# Side-chain replacements in a nanobody against a Dinghuibacter helix-turn-helix protein

The target is a helix-turn-helix protein from Dinghuibacter, or possibly one domain of it.

Target sequence: MEEKDTIWLGKFAAHLAGLMEAKGMSQRRLATLSGISLGKINKVVHAKANLTLTTLRKLAEGLDLPPSKLLDFDAE

Starting nanobody: QVQLVQSGGGLVQAGGSLRLSCAASVRISRIYIMGWYRQAPGKQRELVADIIISSNTYYADSGKGRFTISRDNAKNTVYLQMNRLKPEDTAVYYCHALILTDKVEEAWGQGTQVTVSS

This is the structural model for those sequences.
């Protein structure tokens, strides 16, 4: 995985973790609401997994947010 | 500009234990991910374990159940406790940090050799 990809996934991971914290939502609760496995969510918040667009949609649904909010972070 | 200073490592017999340490030049409570990678000769660098700012941990399968990552904010240090070491754990171990503030930075330690003899 390229260095730019590692940084980008790290930024996404930190942003997602922040959205979860703002909603008081645990990884386990998000797994239940999104239908995504707990293990996959943990990999994502550790920047160890790349997402498909459909996984992004499911995470957004679990957080009750539009998908655009999940990508609303500074990618630089 | 973040510097990671590693200590620990060395030679140990199979079944033994080692504790690796990594101290950061900035407060580790402000670093999103810190962790450990390893690289054996002729192999690609691979993740061993990491810990995120919430203290949630992730372990690669190779050391799961034998390795424990932890952090001590007071000592500004992240530790990797490695138990029941196997010759297959022989590698250079690297501390890694991903700082995700306004000035994003990825940092690596210089590496420490871990050698597990049969």
């Amino acid at each position: 995985m390229e260095e730019k990809d590692t940084i980008w996934l790290g930024k996404f991971a930190a942003h997602l973790a922040g959205l979860m914290e703002a909603k008081g939502m645990s990884q386990r609760r998000l797994a239940t609401l999104s239908g995504i496995s707990l293990g996959k969510i943990n990999k994502v918040v550790h920047a160890k997994a790349n997402l498909t667009l459909t996984t992004l949609r499911k995470l957004a649904e679990g957080l009750d947010l539009p998908p655009s909010k999940l990508l609303d972070f500074d990618a630089e | 500009q973040v510097q990671l200073v590693q200590s620990g490592g060395g030679l140990v017999q199979a079944g033994g234990s080692l504790r690796l340490s990594c101290a950061a030049s900035v407060r580790i409570s402000r670093i999103y991910i810190m962790g450990w990678y390893r690289q054996a000769p002729g192999k690609q660098r691979e993740l061993v374990a990491d810990i995120i700012i919430s203290s949630n941990t992730y372990y690669a399968d190779s050391g799961k159940g034998r390795f424990t990552i932890s952090r001590d904010n007071a000592k500004n240090t992240v530790y990797l406790q490695m138990n029941r070491l196997k010759p297959e754990d022989t590698a250079v171990y690297y501390c890694h940090a991903l700082i995700l503030t306004d000035k994003v930075e990825e940092a690596w330690g210089q590496g420490t050799q871990v050698t597990v003899s049969s």

The site comprises a helical stretch from target E3 to A17, the helical residues Q27, N42, K43, V45 and H46, and the loop residues A47 and K48. Both chains are numbered sequentially, without an antibody numbering scheme. All structures and binding outcomes are predictions, with no measured affinities behind them. Each variant is made from, and compared with, the running best, initially the starting nanobody.

## I33->F and D50->E

Binder I33, in CDR1, packs against target H46, while D50, in CDR2, hydrogen-bonds to H46 and forms a salt bridge with target K48. The I33->F, D50->E form is predicted to grip the target less tightly and is set aside. It has no reliable pose. Both replacements add bulk near H46, but their effects cannot be separated here.

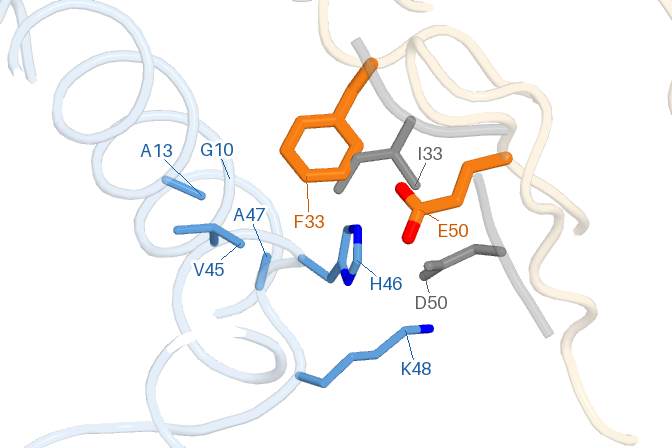
I33->F and D50->E near target H46 and K48, with old side chains gray, new ones orange and target residues blue. Throughout, dashed lines are the polar contacts of just the one model drawn; the description keeps to bonds found in a majority of the models.

## N56->S

Binder N56, in CDR2, hydrogen-bonds to target H46. N56->S improves predicted binding and enters the running best. Serine hydrogen-bonds to target Q27, N42 and H46 and adds a backbone hydrogen bond with H46, although binder T57 loses its backbone bond to N42. The short hydroxyl side chain probably fits closer among these polar groups than the amide does.

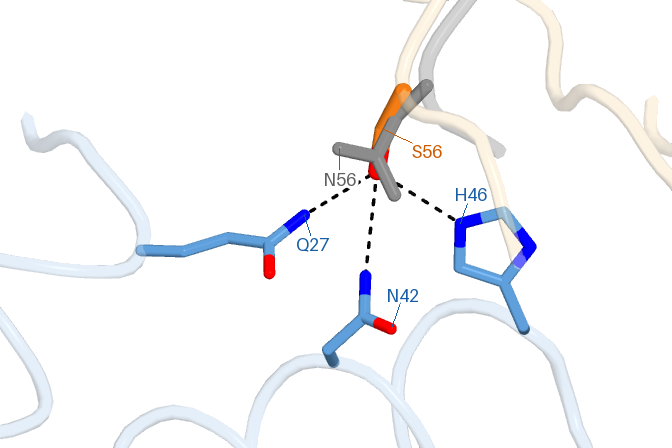
N56->S beside target Q27, N42 and H46.

## Y58->I

Binder Y58, also in CDR2, packs against target K43, H46 and K48. With Y58->I installed, the nanobody is expected to be a far inferior binder, and tyrosine stays. No dependable pose emerges. Isoleucine branches at its beta carbon, next to the backbone, which may suit this surface poorly.

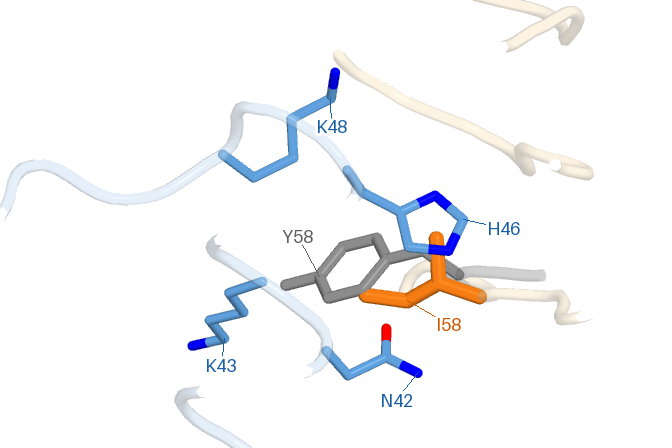
Y58->I with target K43, H46 and K48.

## Y58->W

Y58->W puts a larger ring in place of the tyrosine lying against target K43, H46 and K48. The replacement badly hurts predicted binding and is dropped. The model cannot place this variant with confidence, perhaps because the indole is too broad for the space.

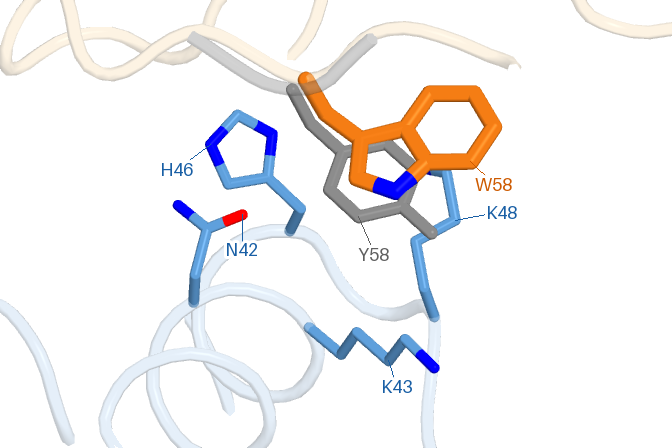
Y58->W with target K43, H46 and K48.

## Y58->T

Y58->T exchanges the same packing ring for a small polar side chain. The predicted verdict is a loss, so Y58 remains. Threonine hydrogen-bonds to target N42 and H46 and packs on H46, and binder E106 gains contact with target E3. Packing on both target lysines disappears, however, and the new bonds apparently do not compensate.

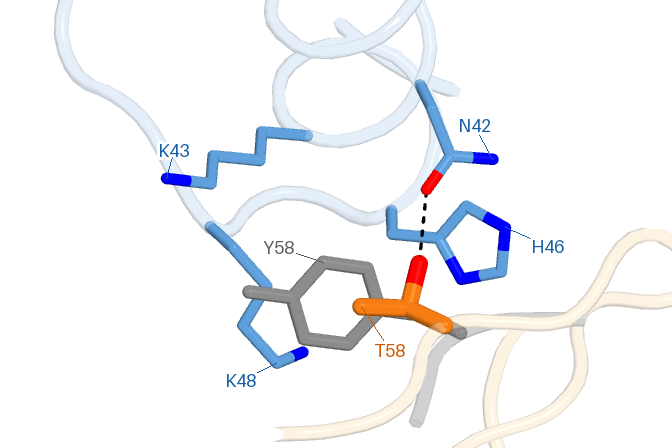
Y58->T with target N42, K43, H46 and K48.

## D50->E

D50->E alone lengthens the binder acid that engages target H46 and K48. This form is predicted to hold the target far less tightly, has no credible pose and is discarded. Since the charge is unchanged, the extra methylene probably carries the carboxylate out of position.

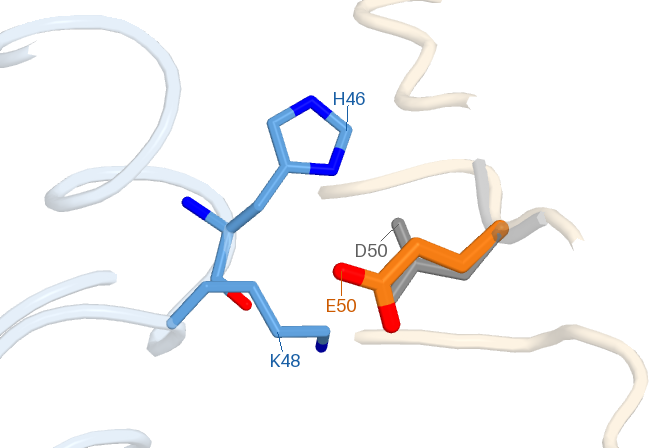
D50->E laid onto the earlier pose, with target H46 and K48.

## Y32->T

Binder Y32, in CDR1, hydrogen-bonds to the backbone of target A13 and V45 and packs on A13, A14 and A17. Y32->T impairs computed binding and is not kept. The nanobody docks differently, with threonine only grazing A17. Its hydroxyl presumably lacks the reach to bridge the two target segments.

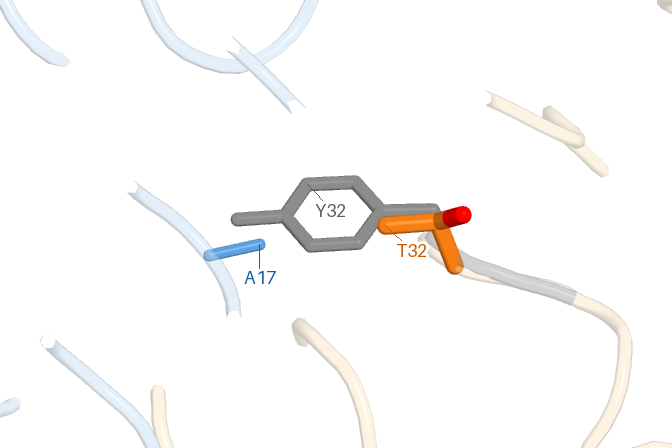
Y32->T near target A17, with the old binder laid onto the new pose.

## S56->G

Binder S56 hydrogen-bonds to target Q27, N42 and H46. With S56->G in place, the model predicts a much poorer binder with no settled pose, and serine is retained. Glycine removes the hydroxyl and loosens the backbone, suggesting that smallness alone does not explain the advantage of serine.

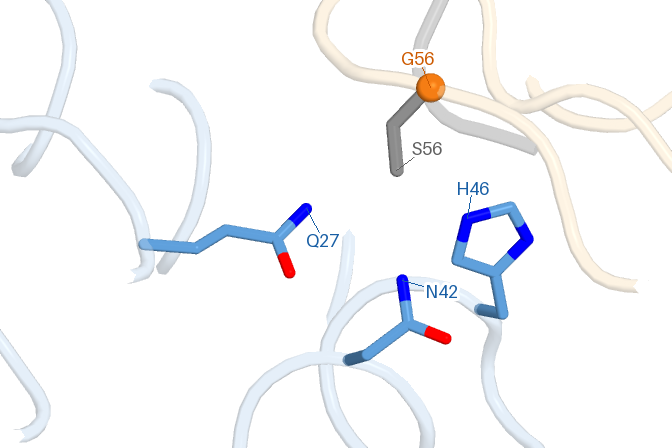
S56->G laid onto the earlier pose, with target Q27, N42 and H46.

## T57->D and Y58->F

Binder T57 only brushes target N42 and H46, whereas Y58 packs on K43, H46 and K48. Together, T57->D and Y58->F severely hurt predicted binding and are rejected. No trustworthy pose is found. The added charge, the missing tyrosine hydroxyl or both could be responsible.

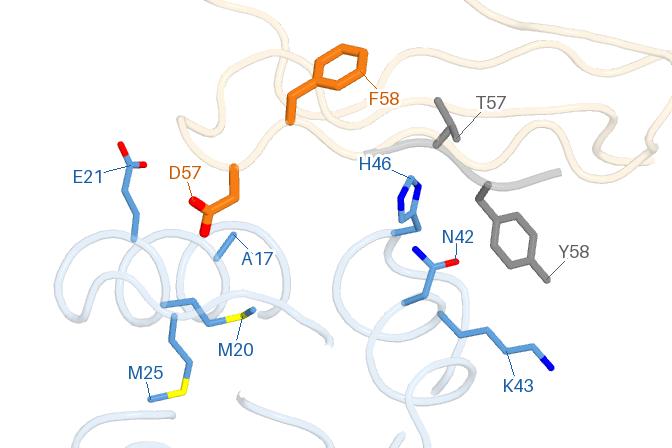
T57->D and Y58->F laid onto the earlier pose, with target residues including N42, K43 and H46.

## Y32->W and D50->S

Binder Y32 bridges the target backbone at A13 and V45, and D50 engages target H46 and K48. For Y32->W with D50->S, the computed verdict is a large loss, and neither is kept. The pose is unresolved. The pair removes both a phenolic hydroxyl and the charge needed for the salt bridge, so either replacement could account for the result.

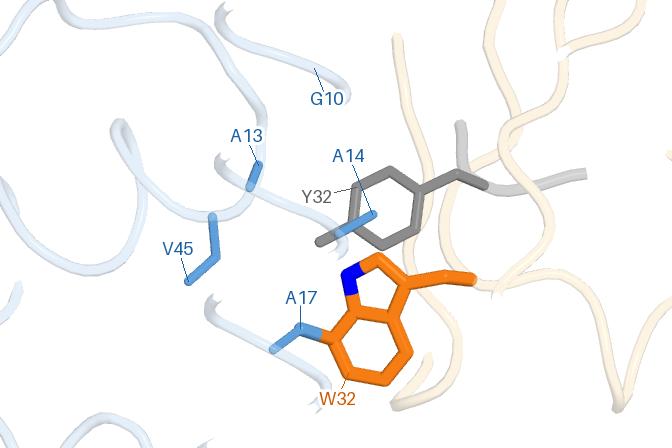
Y32->W with target A13, A14, A17 and V45.

## Y32->N

Y32->N substitutes a short amide for the ring that packs on the target alanines and bonds to the A13 and V45 backbone. This form is expected to bind far more weakly and is abandoned. It yields no convincing pose. As with threonine, hydrogen-bonding capacity seems insufficient without the length and surface of tyrosine.

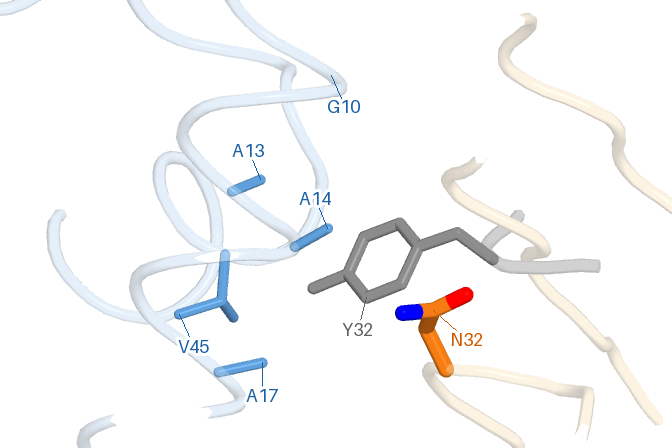
Y32->N with target A13, A14, A17 and V45.

## Y58->L

Y58->L puts an aliphatic side chain where tyrosine meets target K43, H46 and K48. It improves modelled binding and joins S56 in the running best. Leucine packs on the same residues, so an aromatic ring is unnecessary. Branching one carbon farther out than isoleucine or threonine, and being smaller than tyrosine or tryptophan, it may fit better against the histidine and the hydrocarbon stems of the lysines.

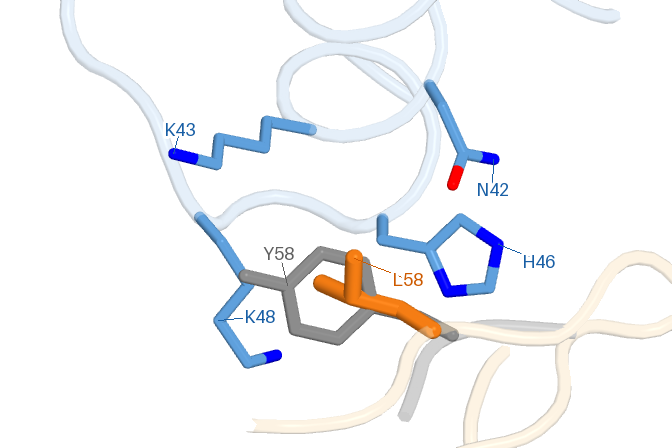
Y58->L with target K43, H46 and K48.

## S55->G and D102->G

Neither binder S55, in CDR2, nor D102, in CDR3, touches the target consistently. With S55->G and D102->G installed, the nanobody is predicted to be a superior binder, and both are carried forward. The glycines make no stable contact either, so contacts do not explain the gain. Easier loop turns are one possibility, but neither replacement can be credited individually.

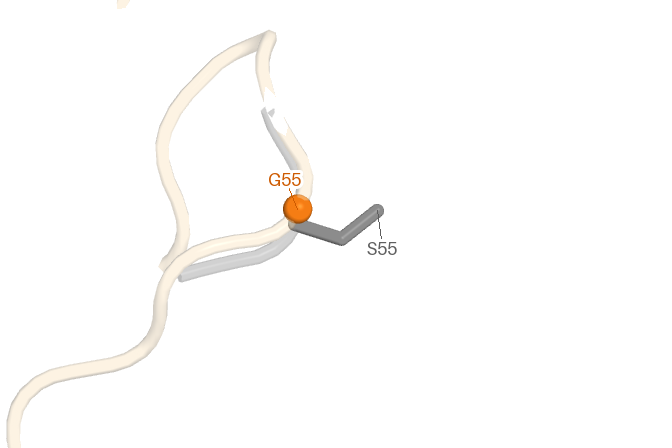
S55->G, with no target residue close enough to be drawn.

## I33->E and L58->I

In the running best, binder I33 lightly touches target H46, A47 and K48, and L58 packs on H46 and K48. Combining I33->E with L58->I greatly hurts predicted binding, leaves no reliable pose and is not pursued. This agrees with the earlier result for isoleucine at 58 and leaves the effect of the glutamate unknown.

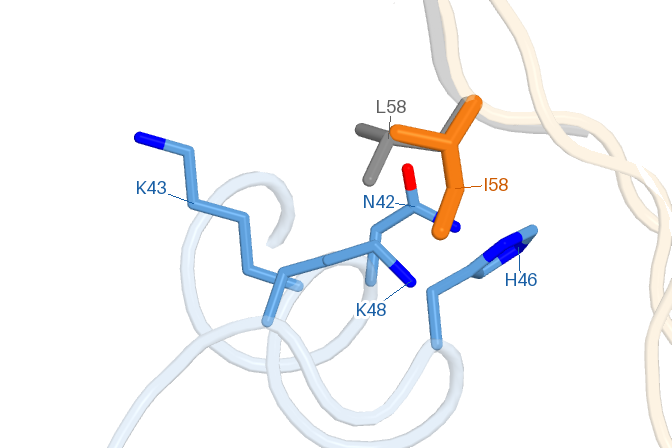
L58->I laid onto the earlier pose, with target K43, H46 and K48.

## I51->P

Binder I51, in CDR2, makes only marginal contact with target H46. The predicted verdict on I51->P is a heavy loss, and isoleucine stays. The variant cannot be docked confidently. Proline lacks an amide hydrogen and restricts the backbone, so it may distort the segment presenting binder D50 and I52 to the target.

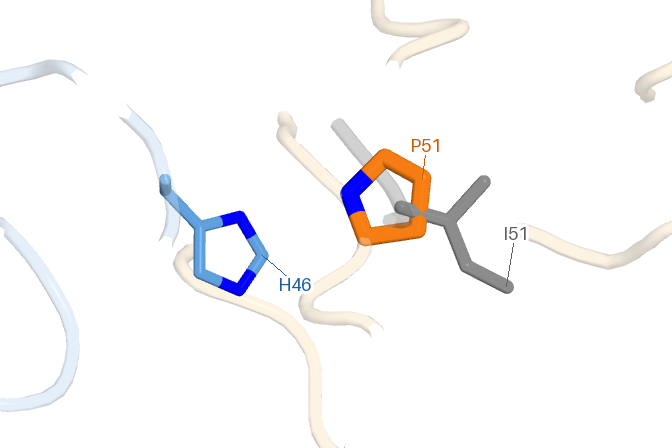
I51->P laid onto the earlier pose, with target H46.

## L98->I and L100->F

In binder CDR3, L98 skims target T6, I7 and G10, while L100 packs on G10 and K11. The L98->I, L100->F form is predicted to grip much less tightly and is set aside. I98 no longer reaches I7, and F100 packs on K11 and A14, leaving G10. Binder Y32 and I33 gain packing on target A17 and H46, respectively. The fit around G10 may suffer, but these modest shifts do not clearly explain so large a loss.

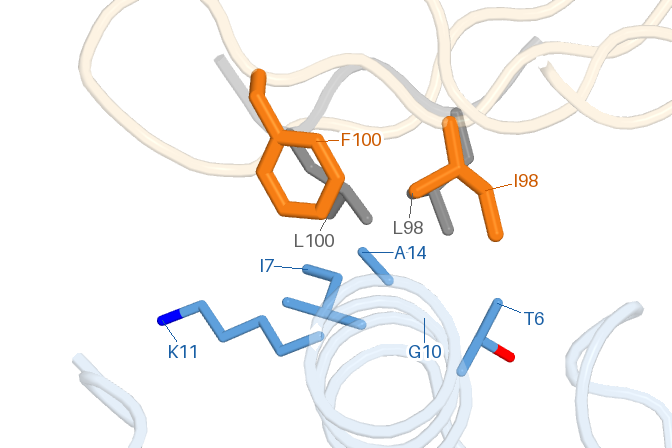
L98->I and L100->F with target T6, I7, G10, K11 and A14.

## Y32->M and V104->W

Binder Y32 packs on target A13 and A14 and bonds to the A13 and V45 backbone, while V104, in CDR3, packs on target I7. Y32->M with V104->W impairs predicted binding, and the running best stands. Methionine keeps the alanine packing but loses the hydrogen bonds. Tryptophan spreads across target I7, G10, K11 and A14, while binder L100 loses its packing on G10 and K11. Either the missing bonds or this apparent displacement could be the cost.

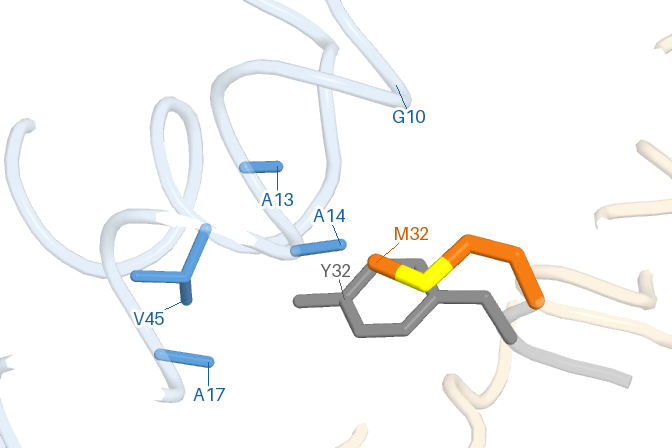
Y32->M with target A13, A14 and V45.

## The final design and what the target favors

The best design overall carries S55->G, N56->S, Y58->L and D102->G. It is predicted to bind far better than the starting nanobody, with moderate confidence in the modelled interface.

Final nanobody: QVQLVQSGGGLVQAGGSLRLSCAASVRISRIYIMGWYRQAPGKQRELVADIIISGSTLYADSGKGRFTISRDNAKNTVYLQMNRLKPEDTAVYYCHALILTGKVEEAWGQGTQVTVSS

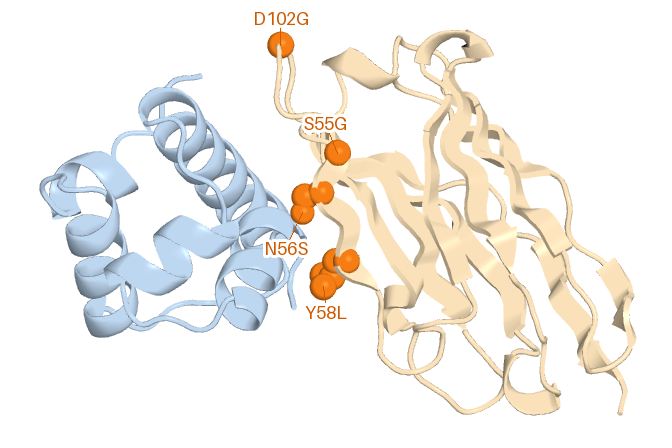
The final complex, with the target pale blue, the binder pale orange and side chains that differ from the start as orange spheres.

The predictions favor a binder that surrounds target H46 with compact side chains: aspartate at 50, which also pairs with K48; serine at 56, which also bonds to Q27 and N42; and leucine at 58, which also packs on K48. Tyrosine at binder 32 is preferred for covering target A13 and A14 while reaching the A13 and V45 backbone. Glycines at binder 55 and 102 are favored as a pair.

Further hydrophobic packing comes from binder L47 on target K48, I52 on V45 and H46, L100 on G10 and K11, and V104 on I7, though none is varied alone. Binder E106 remains near the like-charged target E3, a possible repulsion left untested.

The predictions argue against a longer acid at binder 50, proline at 51, glycine at 56, short polar residues at 32, and tryptophan or beta-branched residues at 58. Larger aromatics in CDR3 also fare poorly, although they appear only alongside other replacements.